The target is a DNA-binding response regulator from Acidobacteriota, possibly a single domain of the full protein.

Target sequence: MTERAILAVALVEDDRRFRDVLQMLIEGTPGFSLAFAAGSVEEALQITPTISPRVILLDIHLPGLSGIEGVEPIRTRFPEAVILMLTALEDEDRIFEALCNGAGGYLLKKTPPTRLLEYVHEAVGGGAPMSPEIAAKVVRLFKQISRPVAIEGHLTAQETNFLKLLAEGHSYASSADDLGISVNTVRNYVRSIYDKLHVHSKSEAVSKAIRAGLI

Starting minibinder sequence: SRREIEELEELYEELEEFYEEYREAFEEAEEAAESGFSSDSVRNRIRYLAPMLRIMEAVLSALENHLRELEEQ

Here is the predicted structure of the unmutated complex.
């Protein structure tokens, strides 16, 4: 392991006993310093620390704003910090939400102290600390999601607008009227869309476009 | 254990396959945006795919780290 820089860590945890334990761990370990400790997201957002945190340990279950709800505003307030969620493993659905909101990792509260500090270093080094149980769960969630549709190109703005009208129940003729174009132009859009999406019907095109986030 | 390593390797390979598909879709959406062709569909596709890629990158990194740790034991 290469020489470690001193890392400023912040805590957001409402349980005083657990907060005190983490605070003592951080302050008592060479290479780490405590930037602040807060009992809620709202409190954390109001703190102007002397030392900006590089890592923020954020509990999910907090009074007021939950830790999940807190990820985005904390990222905005402390943009240089990596947010590591720290919680008990009962809310598997919340893992996905936290990561989508920009959390840098997801750790269990039962994580041994020395392992926790290793995860903090990993996060600053560009890693994504995550227990094996959590990692396996996320892989299983992706296996349940429909794969994105491969497309040979992108839909044009006009093709997208036309496809939205079809999804709303418009005919080719009424779509042409609404878009201010000829029905022949609409037929060209149909051919282009079907080629790009690899479909053969209106219902396939609309369904596939919705699933892929195109409309 | 050897069984544990094999299980993590399978998870890694499965996720890597999903990742490549999502990455290709994301690159297509970015190319559309760069061509000056900005629309709600291109923005929605980027908004959907970007967080999925970040999640998969995080999980792939975590699996690699766990595999390294098990192999060093």
């Amino acid at each position: 392991m290469t020489e470690r820089a001193i890392l400023a860590v912040a805590l957001v945890e409402d349980d005083r006993r657990f907060r005190d334990v983490l605070q003592m761990l951080i302050e008592g370990t060479p290479g780490f310093s405590l930037a602040f400790a807060a009992g809620s997201v709202e409190e954390a957002l109001q703190i102007t620390p002397t030392i900006s945190p590089r890592v923020i340990l954020l509990d999910i279950h907090l009074p007021g704003l939950s830790g999940i709800e807190g990820v985005e505003p904390i990222r905005t307030r402390f943009p240089e910090a990596v947010i590591l969620m720290l919680t008990a493993l009962e809310d598997e659905d919340r893992i996905f939400e936290a990561l989508c909101n920009g959390a840098g990792g997801y750790l269990l509260k039962k994580t041994p102290p020395t392992r926790l500090l290793e995860y903090v270093h990993e996060a600053v080094g560009g890693g994504a600390p995550m227990s094996p149980e959590i990692a396996a769960k996320v892989v299983r969630l992706f296996k349940q999601i429909s794969r994105p549709v491969a497309i040979e190109g992108h839909l044009t703005a006009q093709e997208t607008n036309f496809l939205k009208l079809l999804a709303e129940g418009h005919s080719y003729a009424s779509s042409a009227d609404d878009l201010g174009i000829s029905v022949n132009t609409v037929r060209n859009y149909v051919r282009s869309i079907y080629d790009k999406l690899h479909v053969h019907s209106k219902s396939e095109a609309v369904s596939k476009a919705i699933r892929a986030g195109l409309i | 254990s050897r069984r544990e390593i094999e299980e993590l390797e399978e998870l890694y390979e499965e996720l890597e396959e999903f990742y490549e598909e999502y990455r290709e879709a994301f690159e297509e959406a970015e190319e559309a945006a760069e061509s000056g062709f900005s629309s709600d569909s291109v923005r929605n596709r980027i908004r959907y795919l970007a967080p999925m890629l970040r999640i998969m990158e995080a999980v792939l990194s975590a699996l690699e780290n766990h595999l390294r740790e098990l192999e060093e034991q």

All structures and binding outcomes here are computed predictions, with no measurement behind them.

Binder substitution p.Val59Thr is likely an improvement. Position 59, on the binder's second helix, rests against target Met130, Ala135 and Val138, and threonine keeps the same partners. It has nearly the shape of valine, with a hydroxyl replacing a methyl group, so it plausibly fits the same space. No new hydrogen bond to the target appears, and the contacts leave the gain unexplained. This mutant becomes the working design.

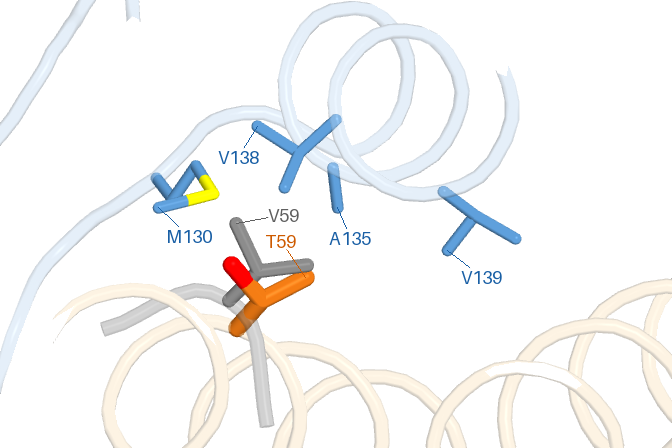
Substitution p.Val59Thr beside target Met130, Ala135 and Val138, with the old side chain in gray, the new one in orange and target residues in blue. These views use one predicted model apiece and draw its polar contacts as dashes; only those that persist from model to model count as bonds in the text.

The p.Leu63Tyr variant should bind the target far less tightly than the working design. Leu63, one turn further along the second helix, lies against target Ala135. With tyrosine there, the binder can no longer be placed reliably on the target. A long, rigid ring may not fit where the helix passes so close to a small alanine. Leu63 stays.

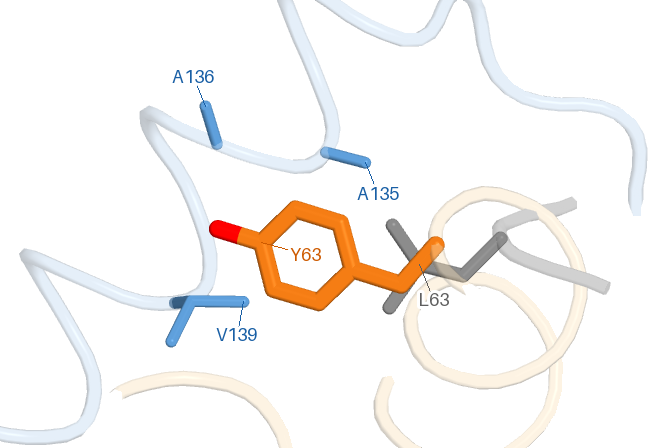
Substitution p.Leu63Tyr with target Ala135, Ala136 and Val139.

Following p.Glu21Met, the complex is predicted to be about equally stable. Glu21, on the binder's first helix, forms a salt bridge with target Arg147; uncharged methionine gives this up and touches target Ala150. The binder also shifts, moving its Phe18 from target Arg147 to Ser146 and breaking the hydrogen bond from its Asn65 to target Glu122. New nonpolar contact may offset the lost polar interactions. Glu21 is retained.

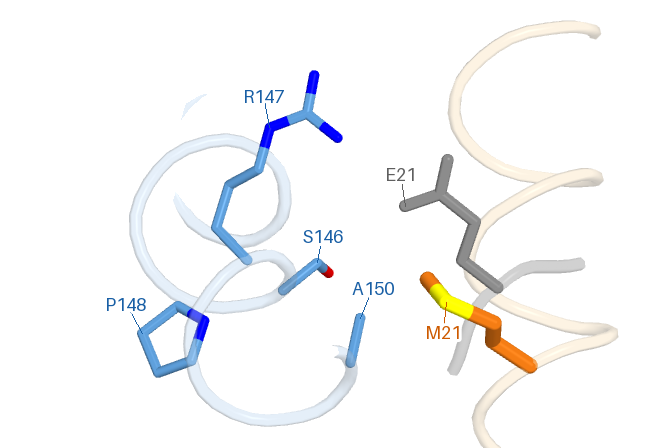
Substitution p.Glu21Met near target Arg147 and Ala150.

Substitution p.Val42Leu is likely a wash. Val42, early in the second helix, touches target His154, whereas the longer leucine finds no lasting partner. Neighboring binder Ser41 picks up contact with target Leu214. The His154 contact seems to be either minor or easily replaced, and the working design is unchanged.

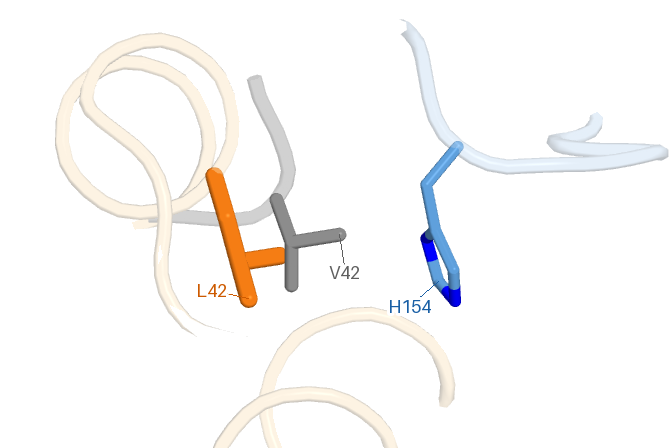
Substitution p.Val42Leu with target His154.

The p.Asn44His variant should bind about as well as the working design. Asn44, on the second helix, hydrogen-bonds to the backbone of target Leu214. Histidine bonds instead to the backbone of target Gly213 and Ile215 and lays its ring along that stretch. These residues end the target chain and may be too mobile to reward the extra contact. Asn44 stays.

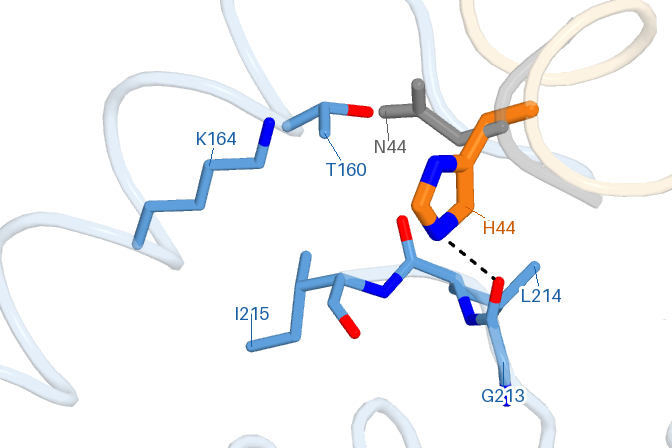
Substitution p.Asn44His alongside target Gly213, Leu214 and Ile215.

Following p.Phe18Gln/p.Met56Trp/p.His66Met, the complex is predicted to be much less stable, and no dependable binding arrangement emerges. In the working design, Phe18 on the first helix covers target Phe142, Lys143 and Arg147. On the second, Met56 also meets target Phe142, while His66 touches target Pro132 and hydrogen-bonds to the Met130 backbone. The mutant removes an aromatic ring from one side of Phe142, adds bulk on another and loses histidine's hydrogen-bonding groups. Any of these could be responsible, and none is kept.

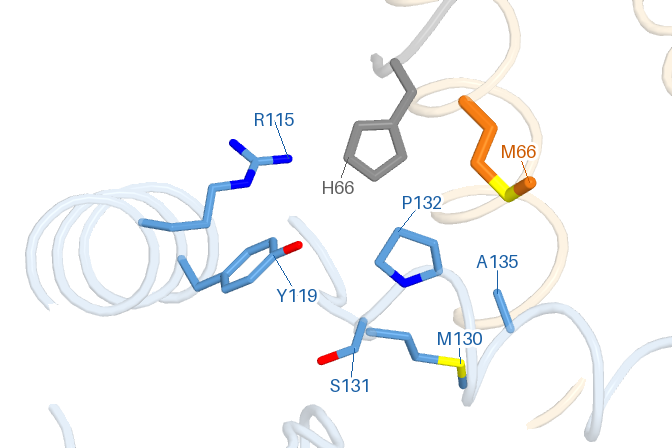
Substitution p.His66Met, one part of this mutant, near target Met130 and Pro132.

Substitution p.Ala58Trp is likely neutral. Ala58, midway along the second helix, only grazes target Ala128. Tryptophan spreads over target Leu99, Ala103, Gly104, Gly105, Ala128 and Met130, and hydrogen-bonds to the Ala128 backbone. Binder Tyr48 also gains contact with target Arg211 and Ala212. There is evidently room for a large side chain, though the contacts do not explain why filling it this way brings no benefit. The working design keeps alanine.

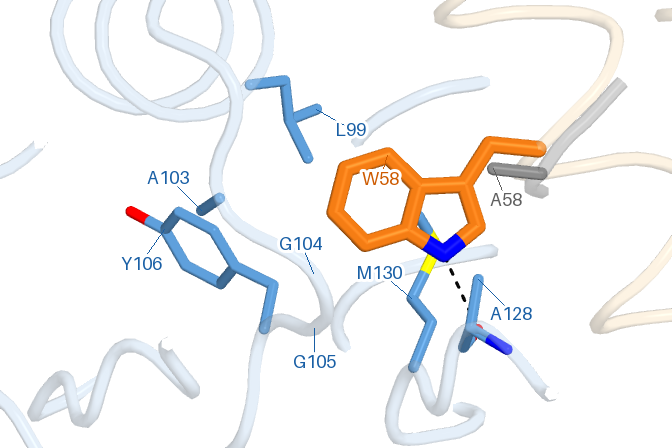
Substitution p.Ala58Trp among target Leu99, Gly104, Ala128 and Met130.

The p.Leu8Tyr/p.Phe37Asn/p.Ser41Arg variant should bind more tightly than the working design. On the first helix, Leu8 has no regular partner, but tyrosine reaches target Pro132, and aromatic rings often sit well against proline. Position 37, in the binder's connecting loop, makes no sustained contact in either form. Ser41 hydrogen-bonds to the backbone of target Leu155, and arginine reaches that of Gly213 instead.

The binder shifts as well: its Glu21 trades target Arg147 for Arg211, its Phe18 moves from Arg147 to Ser146, and its Asn65 loses target Glu122. The gain cannot be assigned to a single substitution, and all three enter the working design.

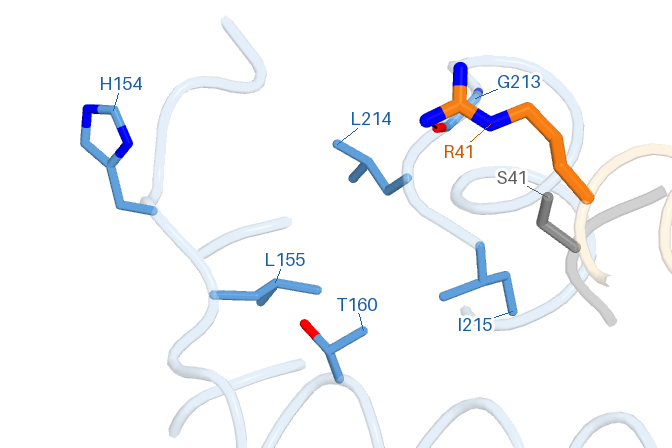
Substitution p.Ser41Arg, one part of this mutant, near target Leu155 and Gly213.

Following p.Ala58Met, the complex is predicted to be more stable. Where alanine only brushes target Ala128 and Met130, methionine settles against both and extends to Leu99 and Gly104. The binder shifts again, returning its Phe18 and Glu21 to target Arg147, and its Arg54 gains a hydrogen bond to the backbone of target Leu99. A flexible nonpolar chain may follow this surface more comfortably than the rigid tryptophan, although the two are tested in different backgrounds. Met58 is carried forward.

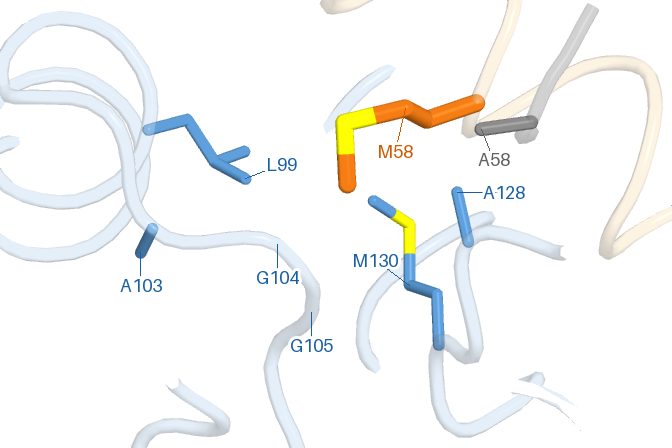
Substitution p.Ala58Met among target Leu99, Gly104, Ala128 and Met130.

The combination p.Glu14Asp/p.Met58Phe/p.Ala62Phe is likely a major setback. Asp14, on the first helix, preserves glutamate's salt bridge to target Lys143, and Phe58 meets the same target residues as methionine. Ala62 touches target Met130, and phenylalanine adds Ser131, Pro132 and Ala135. These contacts show no obvious loss. Two rigid rings one helical turn apart may crowd target Met130, but no substitution is isolated here. The mutant is set aside.

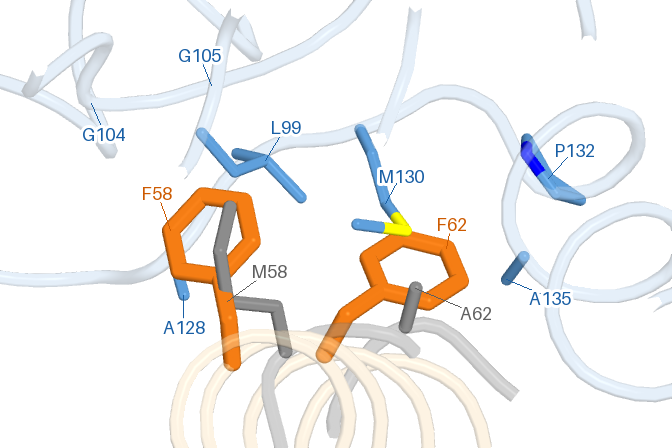
Substitutions p.Met58Phe and p.Ala62Phe near target Leu99, Met130, Pro132 and Ala135.

The p.Met52Tyr variant should bind about as tightly as the working design. Met52, on the second helix, leans on target Phe142; tyrosine keeps that contact and adds target Phe96. Binder Arg41 and Asn44 also gain contacts near the end of the target chain. An aromatic ring seems acceptable between these phenylalanines, but methionine apparently serves equally well and is retained.

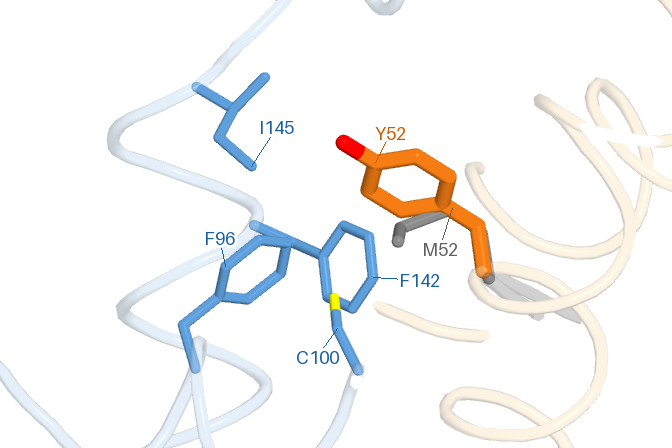
Substitution p.Met52Tyr with target Phe96 and Phe142.

Following p.Glu28Arg, the complex is expected to be about as stable as before. Glu28, on the first helix, has no persistent target contact in the working design, and arginine just reaches target Val149. Elsewhere, binder Arg45 gains a salt bridge to target Glu152, and binder Arg41 meets Leu214. Position 28 is probably too peripheral for a charge reversal to matter. Glu28 stays.

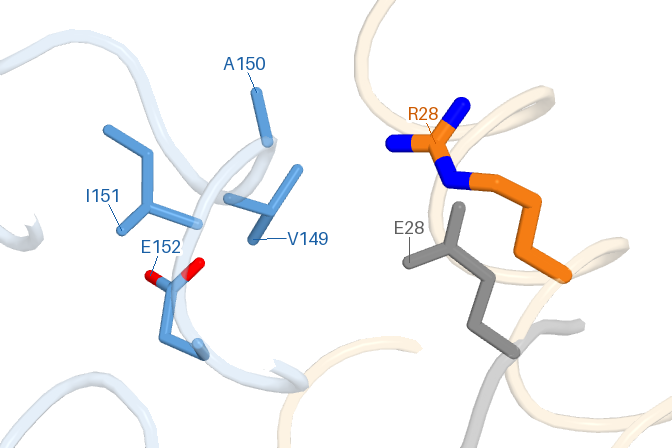
Substitution p.Glu28Arg near target Val149 and Glu152.

Substitution p.Leu15Lys is likely a severe setback. Leu15, on the first helix, sits against target Val139 and Phe142, and lysine keeps only Val139. The second helix is disturbed too: despite some new contacts, binder Pro51 loses target Cys100, Ile55 loses Phe96, and Arg54 loses its bond to Leu99. Placing a charge in this hydrophobic patch probably costs hydration and unsettles the neighboring side chains. Leu15 is kept.

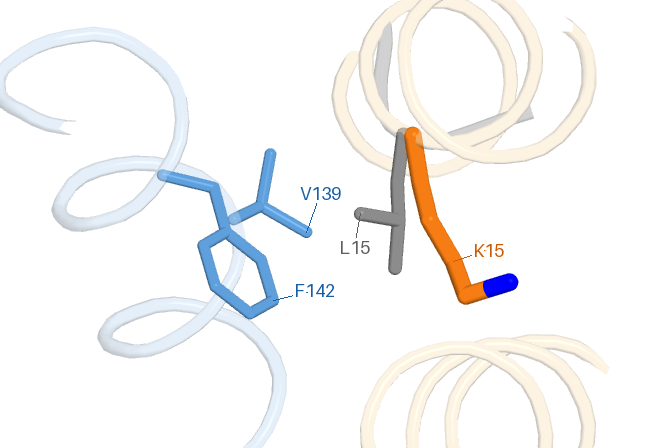
Substitution p.Leu15Lys facing target Val139 and Phe142.

The p.Arg45Lys/p.Met58Gly/p.Leu63Ala variant should bind far more weakly than the working design, and its position on the target is uncertain. All three sites are on the second helix. Arg45 only skims target Pro148, Ala212 and Leu214, and lysine conserves its charge. Glycine removes the side chain that covers target Leu99 and Met130 and tends to destabilize helices, while alanine shortens the reach toward target Ala135. These truncations are the more plausible causes, though their effects cannot be separated. None of the three is adopted.

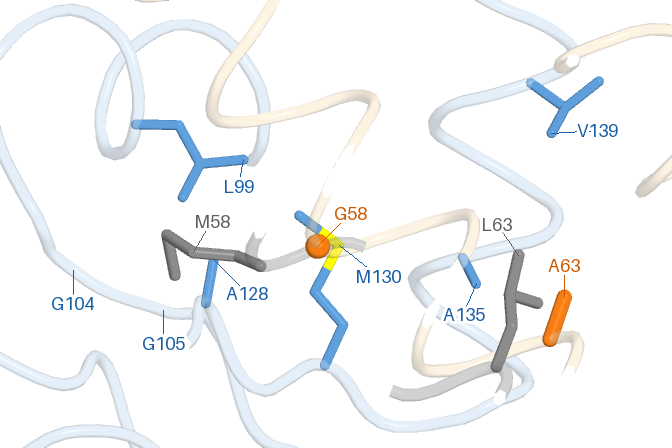
Substitutions p.Met58Gly and p.Leu63Ala near target Leu99, Met130 and Ala135.

Following p.Arg41Leu, the predicted stability of the complex is essentially unchanged. Arg41, near the start of the second helix, now makes only glancing contact with target Leu214. Leucine rests on both His154 and Leu214, while binder Arg54 loses its hydrogen bond to target Leu99. Arginine's charge therefore seems unnecessary in this background. With no clear advantage to leucine, Arg41 stays.

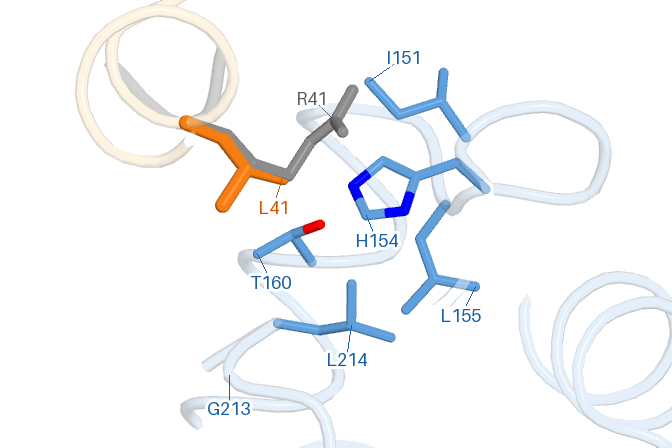
Substitution p.Arg41Leu near target His154 and Leu214.

Substitution p.Tyr8Phe likely makes little difference. In the working design, binder Tyr8 lies against target Pro132 and hydrogen-bonds to its backbone. Phenylalanine keeps the ring contact but lacks the hydroxyl. The bond appears dispensable, perhaps because water can satisfy the same backbone group. Tyr8 is retained.

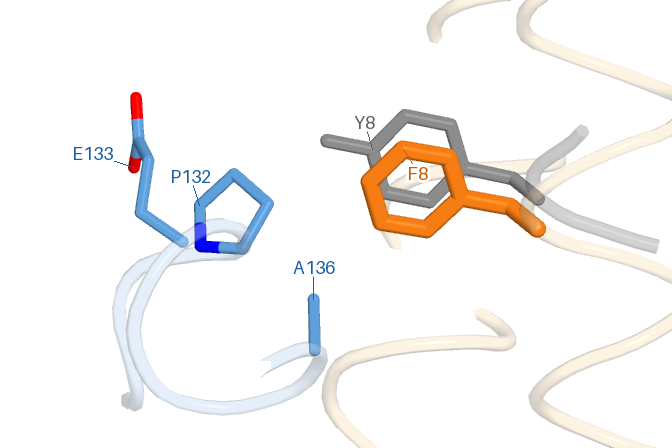
Substitution p.Tyr8Phe beside target Pro132.

The best design overall carries p.Leu8Tyr/p.Phe37Asn/p.Ser41Arg/p.Ala58Met/p.Val59Thr. It is predicted to bind far better than the starting design, and its interface is modelled with confidence.

Final sequence: SRREIEEYEELYEELEEFYEEYREAFEEAEEAAESGNSSDRVRNRIRYLAPMLRIMEMTLSALENHLRELEEQ

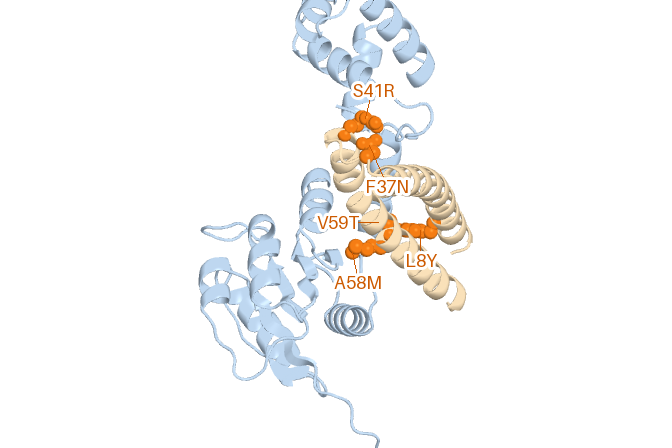
The final complex, with the target in pale blue, the binder in pale orange and the side chains that differ from the start as orange spheres.

The predictions favor a binder whose two helices cover the target's hydrophobic surface from Phe96 and Leu99 across Met130 and Ala135 to Val139 and Phe142. Binder Leu11, Leu15, Phe18, Tyr22, Met52, Ile55 and Met56 supply much of that cover, and position 15 favors leucine over charged lysine. Position 58 does best with flexible methionine reaching target Leu99 and Met130, position 59 with compact threonine, and position 63 with leucine against target Ala135. An aromatic ring at binder position 8 fits against target Pro132, with or without a hydroxyl, though its separate contribution is unknown.

Around this core, the modelled interface pairs binder Glu14 with target Lys143, Glu17 and Glu21 with Arg147, Asn65 with Glu122, and Glu69 with Arg115. The Glu21 salt bridge appears replaceable, and the single substitutions at binder positions 28, 41, 42, 44 and 52 change little, even when they add contacts. The predictions argue against a charge at position 15 and a bulky ring at 63. On the weaker evidence of combined mutants, they also discourage phenylalanines at both 58 and 62, truncating 58 and 63 together, and replacing Phe18, Met56 and His66 at once.